# Fitting a minibinder to a Myxococcaceae acetyltransferase

Our target, an acetyltransferase from Myxococcaceae, or possibly one domain of it: MGPNALSFYRTARRLRAAGVPLLPQVLSTLGERLHQTRLDLRAQLGEGVELGYGGIGVVVAPGVHVGPRTFLCQNVTLGERPDAPGVPRLGADVMVGAGAMVLGPVTVGDHAEIGANAVVTEDVPPGAVVAGVPARILRRKPLPPAPATV

Our starting point, a three-helix minibinder of 71 residues: MSRKETVEILAEFGKDLSEEEMKEMLKMMLEIFEEMMKEDKELSEEEKKEMVEDFKEFLEELYEKWLEIKQ

The two are predicted to dock like this:
């Protein structure tokens, strides 16, 4: 009831950025308990990121980066793995299927799709559709034209 | 950010809560803050007590501001 998990996360980050002590963590913890999520305030969730089913079971470790408009289904884990220091960086417009795990210092390119319950431990090219344990590329989508960055 | 501005942000954040829901949220915020103080290893027991009392005052200010915008 009340504000959703992202509302707690974003309000807490706003207060943290403004230098308010302690209260950001109180709000973050409350939101995590009410919504059964783990959204560390040191993670960066881009504009328009959405969580499936209110984010139930979603775990986002400190330092993770998630690009704009990426969708994280329920029970997704974005975190470290024991044998490789570092955390994932996901691009824009990525679809992460329910129960998928993205572990370690990997990059997931824009528009990639990660199948349900996939375990991703290697970089995923832009537009790739991956699945399985360990995840393998099933196909690559035609991509929209790249933004004008030249 | 000032204390007054912080109170206003949180009152707006909770604006659509019922009074019962708001009271429950404030209670839970206090419980979490107290847990954080209990686990802290840097502050003295006297400092922890002072911080908890200040947080209670903050929550009272928040509740009163919330009532104003609710009306």
């Amino acid at each position: 009831m009340g504000p959703n998990a992202l509302s707690f996360y974003r309000t807490a980050r706003r207060l943290r950025a403004a230098g308010v002590p302690l209260l950001p963590q109180v709000l973050s913890t409350l939101g995590e308990r009410l919504h059964q999520t783990r959204l560390d305030l040191r993670a960066q969730l881009g504009e328009g990121v959405e969580l499936g089913y209110g984010g139930i079971g979603v775990v986002v470790a400190p330092g993770v980066h998630v690009g704009p408009r990426t969708f994280l289904c329920q029970n997704v884990t974005l975190g470290e793995r024991p044998d490789a220091p570092g955390v994932p960086r996901l691009g824009a417009d990525v679809m992460v299927g329910a129960g998928a795990m993205v572990l370690g210092p990997v990059t997931v390119g824009d528009h990639a799709e990660i199948g349900a319950n996939a375990v991703v431990t290697e970089d995923v090219p832009p537009g790739a559709v991956v699945a399985g344990v360990p995840a393998r590329i099933l196909r690559r989508k035609p991509l929209p034209p790249a933004p004008a960055t030249v | 950010m000032s204390r007054k501005e912080t109170v206003e942000i949180l009152a707006e954040f909770g604006k659509d809560l019922s009074e019962e829901e708001m009271k429950e949220m404030l209670k839970m915020m206090l419980e979490i803050f107290e847990e954080m103080m209990k686990e802290d290893k840097e502050l003295s027991e006297e400092e922890k007590k002072e911080m908890v009392e200040d947080f209670k005052e903050f929550l009272e200010e928040l509740y009163e501001k919330w009532l104003e915008i609710k009306q």

The site lay near the target's N-terminus, a largely helical, greasy surface including F8, L15, V20, L22, L23, V26, L27, L30 and L34, with R14 and R33 adding positive charge. The binder met it mainly with helices 1 and 2, helped by F55 and F58 from helix 3.

Every structure and binding verdict here came from computer prediction, with nothing measured. Each mutant was built on the current lead, the best design up to that point, and compared with it.

## R3N and I9F

Once R3N and I9F were adopted, the binder was predicted to hold the target more tightly. Position 3 made no lasting contact either way. In helix 1, F9 kept isoleucine's contacts with target R14 and L15 and added T11. The broader ring plausibly covered more surface, though the replacements were not separated. This mutant became the current lead.

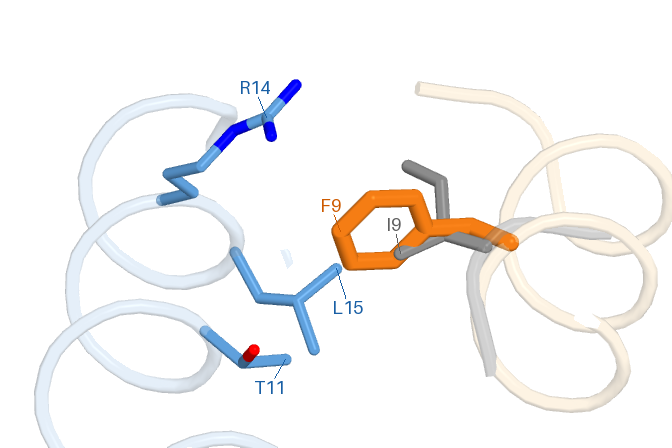
I9F beside target T11, R14 and L15, with the old side chain gray, the new one orange and target residues blue. Throughout, dashed lines are the polar contacts of just the one model drawn; the text goes by what most predictions agree on, which may be fewer bonds.

## G14F, L17V and M51H

We tried G14F, L17V and M51H, and modelled binding rose sharply. Glycine had offered no side chain at helix 1 position 14, whereas phenylalanine reached target P3, F8 and L27. Loop residue 17 still only grazed target G2 and P3, and helix 3 residue 51 lost a faint touch on target L22. The ring looked the likeliest contributor, but all three were carried forward together.

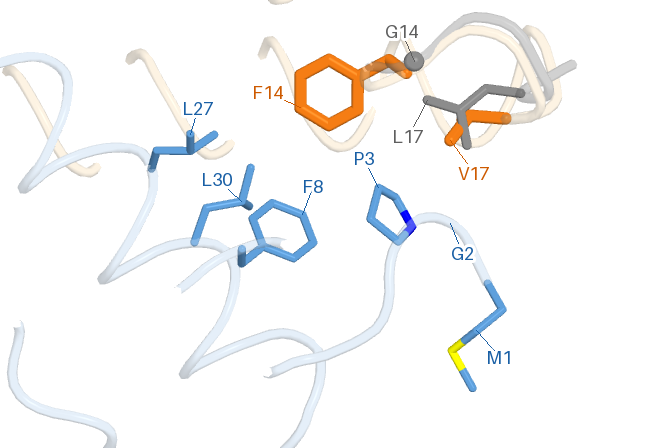
G14F and L17V near target M1, G2, P3, F8, L27 and L30.

## M1G and F14L

For this binder, M1G with F14L severely hindered predicted binding. The binder's first residue let go of target L15, A18 and V20, while L14 retained P3 but missed target F8 and L27. Nonpolar contact shrank in two places, so either could have been responsible. We kept the current lead.

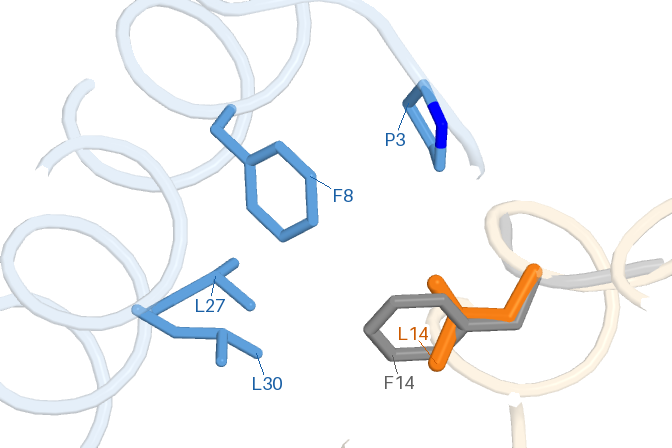
F14L with target P3, F8, L27 and L30.

## S2R and E24M

Computed binding by the S2R, E24M mutant surpassed that of the current lead. Loop residue 2 had no stable contact before or after. In helix 2, M24 brushed target L34, which glutamate had not, and binder L10 regained target L27. These modest shifts did not clearly explain the gain. Both replacements stayed.

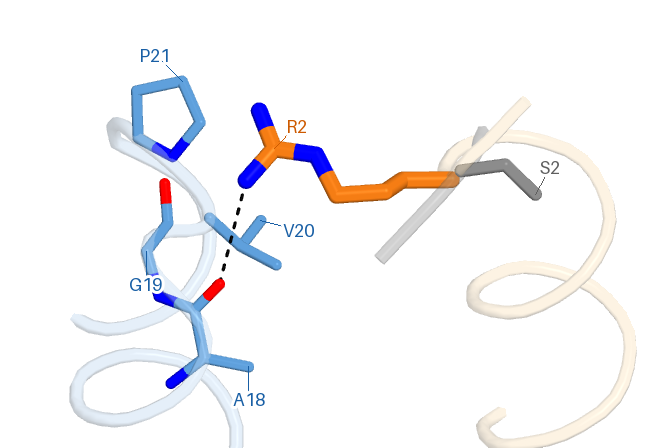
S2R near target A18, G19, V20 and P21.

## D40S

If D40S was made, the model said, the binder would bind about equally well. Neither aspartate nor serine at this loop position engaged the target, so the charge seemed to matter little. D40 remained.

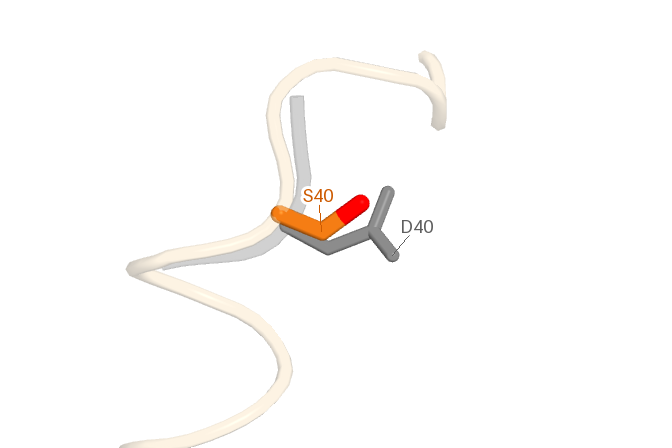
D40S, with no target residue close enough to draw.

## F14Q, E35Q and F55L

With F14Q, E35Q and F55L adopted, the binder was expected to bind far more loosely. Previously, F14 had lain against target P3, F8 and L27, E35 had formed a salt bridge with target R33, and helix 3's F55 had covered target L23 and V26. The mutant could not be placed reliably, so its contacts were unknown. Losing two rings and a charge was a plausible cause, and we set it aside.

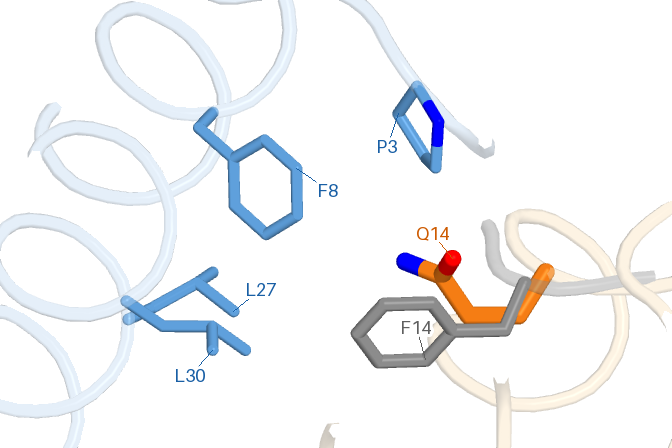
F14Q, laid onto the earlier design's pose, with target P3, F8, L27 and L30.

## T6R, F9Y and I32Y

Next came T6R, F9Y and I32Y, and predicted binding dropped. In helix 1, R6 rested on target V20, and Y9 hydrogen-bonded to target R14. In helix 2, Y32 kept target T29, L30 and R33 but lost V26, and the E35 salt bridge disappeared. The bulky tyrosine may have disturbed that corner. None was kept.

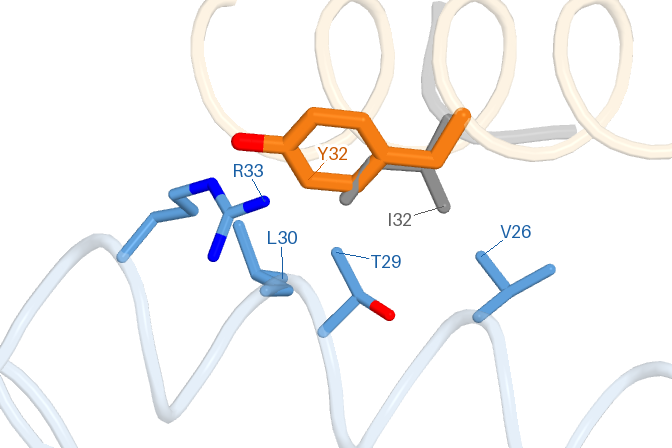
I32Y among target V26, T29, L30 and R33.

## L10Y and M36K

Together, L10Y and M36K greatly hindered modelled binding. Helix 1's L10 had sat against target L23 and L27; tyrosine contacted L15 and L27 and hydrogen-bonded to the L23 backbone. Helix 2's M36 had spanned target L22, Q25 and V26, but lysine kept only Q25. Binder F14 also lost target L27. Polar groups probably suited these oily patches poorly, and the current lead stood.

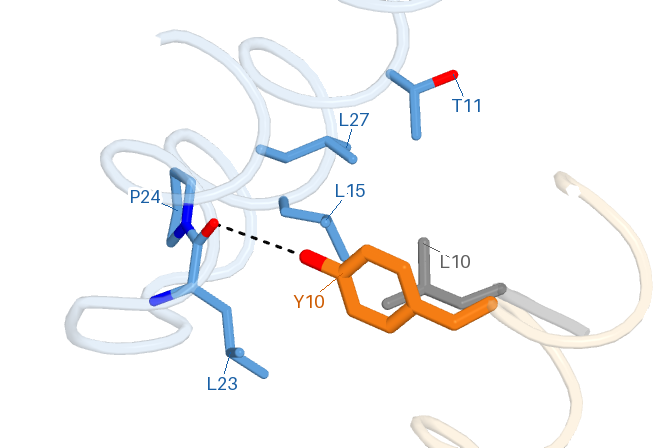
L10Y with target T11, L15, L23, P24 and L27.

## T6F and L10N

Predicted binding by the T6F, L10N mutant trailed that of the current lead. F6 settled against target L15 and V20, which threonine had only skimmed, but N10 merely brushed target L15, L23 and L27. Binder F14 traded target P3 for L30. A small amide among leucines may have cost more than the ring offered. We dropped both.

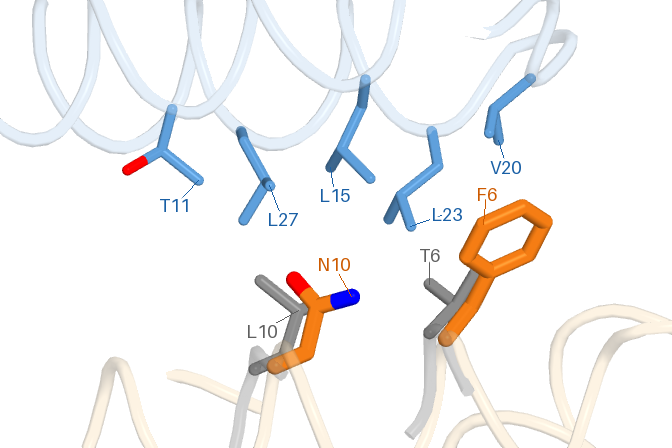
L10N and T6F with target T11, L15, V20, L23 and L27.

## F14Y, F33Y and M36N

If F14Y, F33Y and M36N were made, the binder was predicted to bind much worse. Y14 kept target P3 and F8 but lost L27, as did binder L10. In helix 2, Y33 preserved phenylalanine's contacts with target L22 and V26, while N36 lost L22 and hardly reached Q25 and V26. Each replacement added polarity against nonpolar surface, a likely liability, and none went forward.

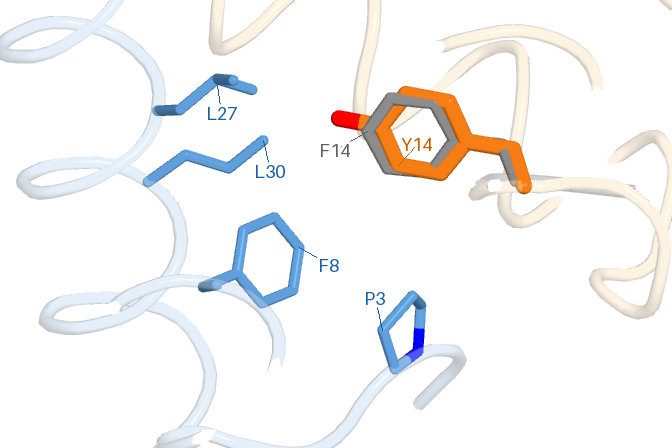
F14Y beside target P3, F8, L27 and L30.

## E21L, M28V and F55Y

Once E21L, M28V and F55Y were in place, the modelled binder held on more loosely. Helix 2 residue 21 swapped a glancing contact with target M1 for one with G2. Further along, the shorter V28 kept target L30 but missed L34. Y55 kept target V26 but lost L23, and binder L10 lost target L27. Thinner coverage of the leucines probably hurt, so the current lead stayed.

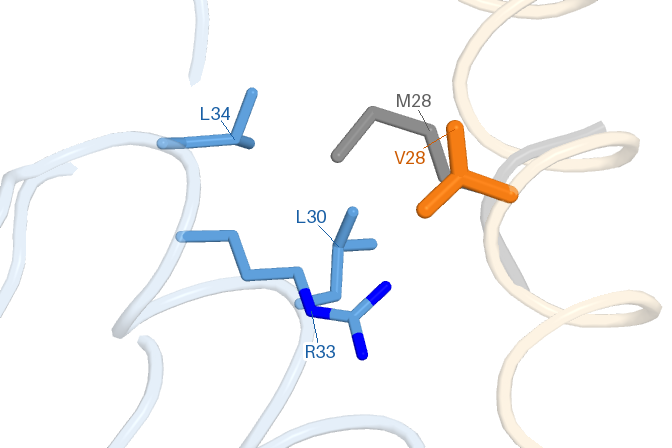
M28V with target L30, R33 and L34.

## F14G

We tried F14G alone, and computed binding fell steeply. The position's contacts with target P3, F8 and L27 vanished, and binder L10 lost target L27 too. This reversal isolated F14's importance, supporting the idea that it drove the earlier gain. Leucine, glutamine and tyrosine here had also appeared only in much poorer mutants, suggesting a need for a large, wholly nonpolar ring. F14 stayed.

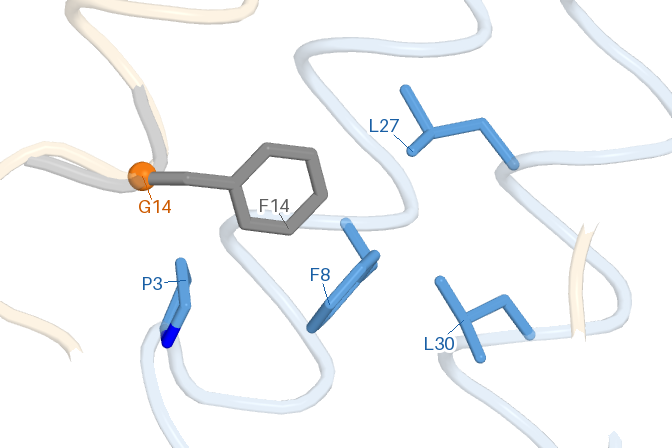
F14G opposite target P3, F8, L27 and L30.

## T6I

For this binder, T6I helped predicted binding. Threonine had lightly touched target L15, V20 and L23; isoleucine sat firmly on V20, although binder M25 lost target L30. Exchanging a hydroxyl for hydrocarbon on a similarly branched side chain probably suited this patch. Arginine and phenylalanine had reached V20 too, but their companion replacements obscured their worth. This mutant became the current lead.

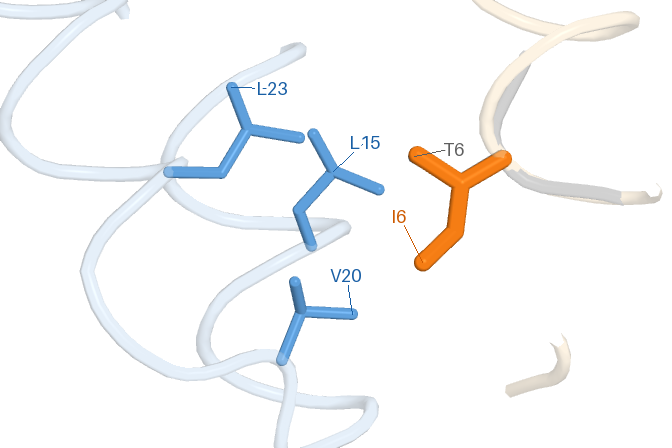
T6I beside target L15, V20 and L23.

## F33L

Modelled binding by the F33L mutant resembled that of the current lead. Leucine covered target L22 and V26 as phenylalanine had. Elsewhere, binder H51 gained target L22 and binder F9 lost target L15. Position 33 apparently needed no ring, but without a gain we kept F33.

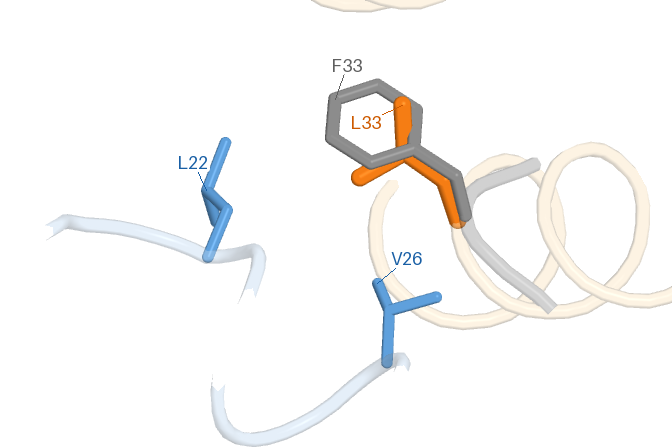
F33L with target L22 and V26.

## F9K and F55R

If F9K and F55R were made, the binder was expected to bind worse. K9 gave up target T11, R14 and L15, R55 gave up target L23 and V26, and binder M37 lost target L22. Charged side chains were likely poor substitutes for these rings, and target R14 may have repelled the lysine. Neither was retained.

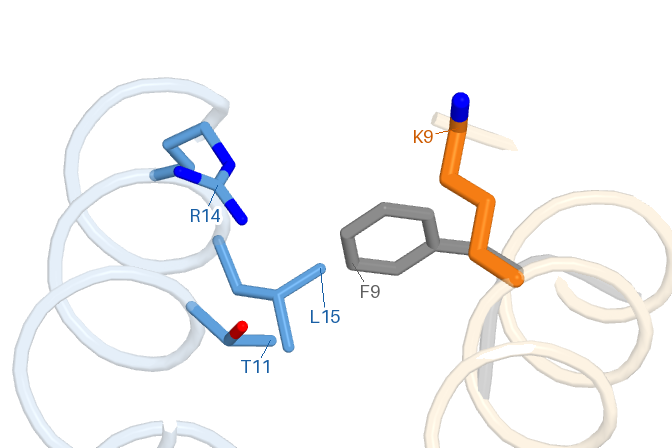
F9K facing target T11, R14 and L15.

## L10Y and F33Y

With L10Y and F33Y adopted, the predicted grip became much looser. Y10 kept target L23 and L27, added L15 and again hydrogen-bonded to the L23 backbone. But Y33 and binder F55 both lost target V26, and binder M37 lost target L22. Binder F13 and F14 gained target L27 and L30, respectively, which suggested a shifted fit. The hydrogen bond did not rescue this mutant, and we discarded it.

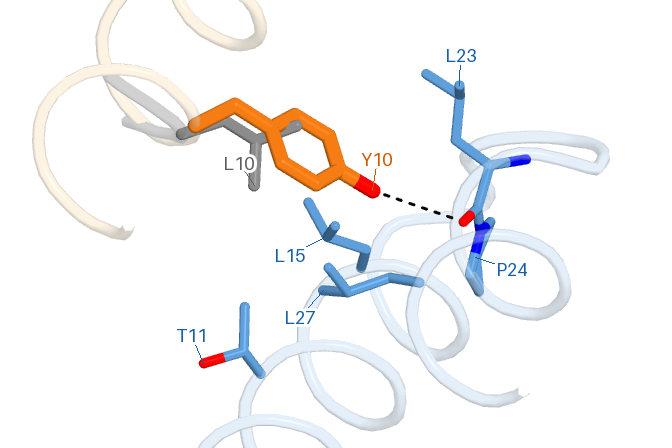
L10Y among target T11, L15, L23, P24 and L27.

## E21D

We tried E21D, and binding held roughly steady in the model. The shorter aspartate kept the charge but loosened the contact with target M1, which seemed to contribute little. E21 remained.

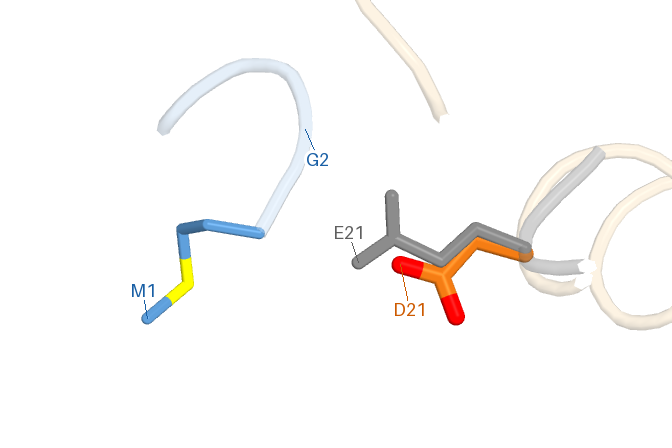
E21D near target M1 and G2.

## L10F and E21K

The pair L10F and E21K hindered computed binding. F10 added target L15 to L23 and L27, but neighboring binder F9 lost L15, and K21 only grazed target M1. Crowding at position 10 or the charge reversal could have been responsible. We kept neither.

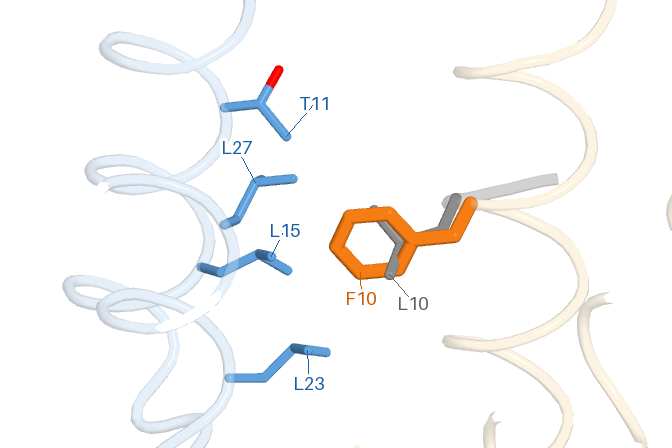
L10F with target T11, L15, L23 and L27.

## I32N and E35Y

Predicted binding by the I32N, E35Y mutant fell short of the current lead's. N32 retained target T29 but released V26, L30 and R33, while Y35 forfeited the salt bridge to R33. Binder M25 and M28 gained contacts, but L10, M37 and F55 lost some. Helix 2 had probably given up both nonpolar and electrostatic support, and we left this mutant behind.

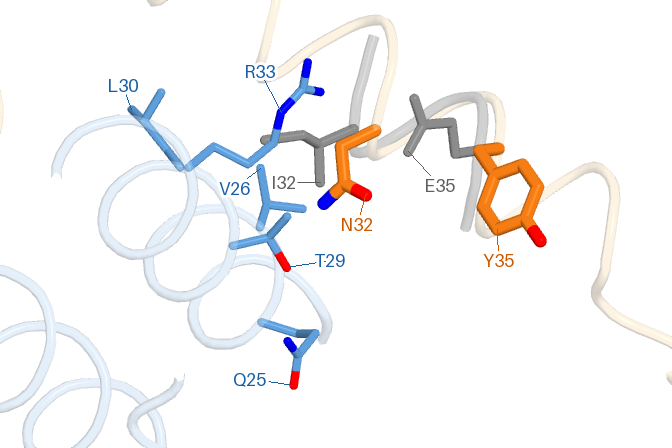
I32N and E35Y with target Q25, V26, T29, L30 and R33.

## The resulting design

The best design overall was the T6I mutant: MRNKEIVEFLAEFFKDVSEEEMKMMLKMMLEIFEEMMKEDKELSEEEKKEHVEDFKEFLEELYEKWLEIKQ

It carried S2R, R3N, T6I, I9F, G14F, L17V, E24M and M51H. Its interface was modelled with confidence, and its predicted binding far exceeded the starting design's.

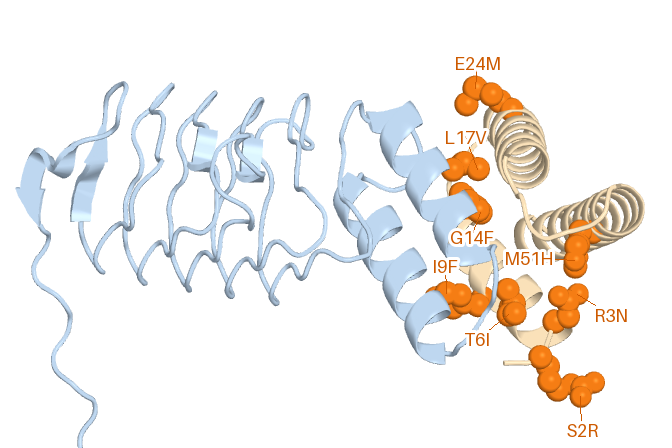
The final complex, with the target pale blue, the binder pale orange and side chains differing from the start as orange spheres.

## What this target wanted

The predictions favored broad nonpolar coverage. On binder helix 1, the clearest evidence supported phenylalanine at 14, against target P3 and F8, and isoleucine at 6, against target V20. F9 and L10 belonged to the favored set, though they were only ever changed in combination. F13, like helix 3's F58, made contact but went untested.

On helix 2, the predictions favored keeping hydrophobic M28, I32 and M36 over the target's L22 to L34 stretch, with E35 opposite target R33 and helix 3's F55 over target L23 and V26. That evidence also came from combined replacements. Position 33 accepted phenylalanine or leucine, and mild changes at 21 and 40 were tolerated.

The models argued against emptying position 14 and, less directly, against putting charges, amides or tyrosine hydroxyls in place of the hydrophobic contact residues, even when a new hydrogen bond came with them.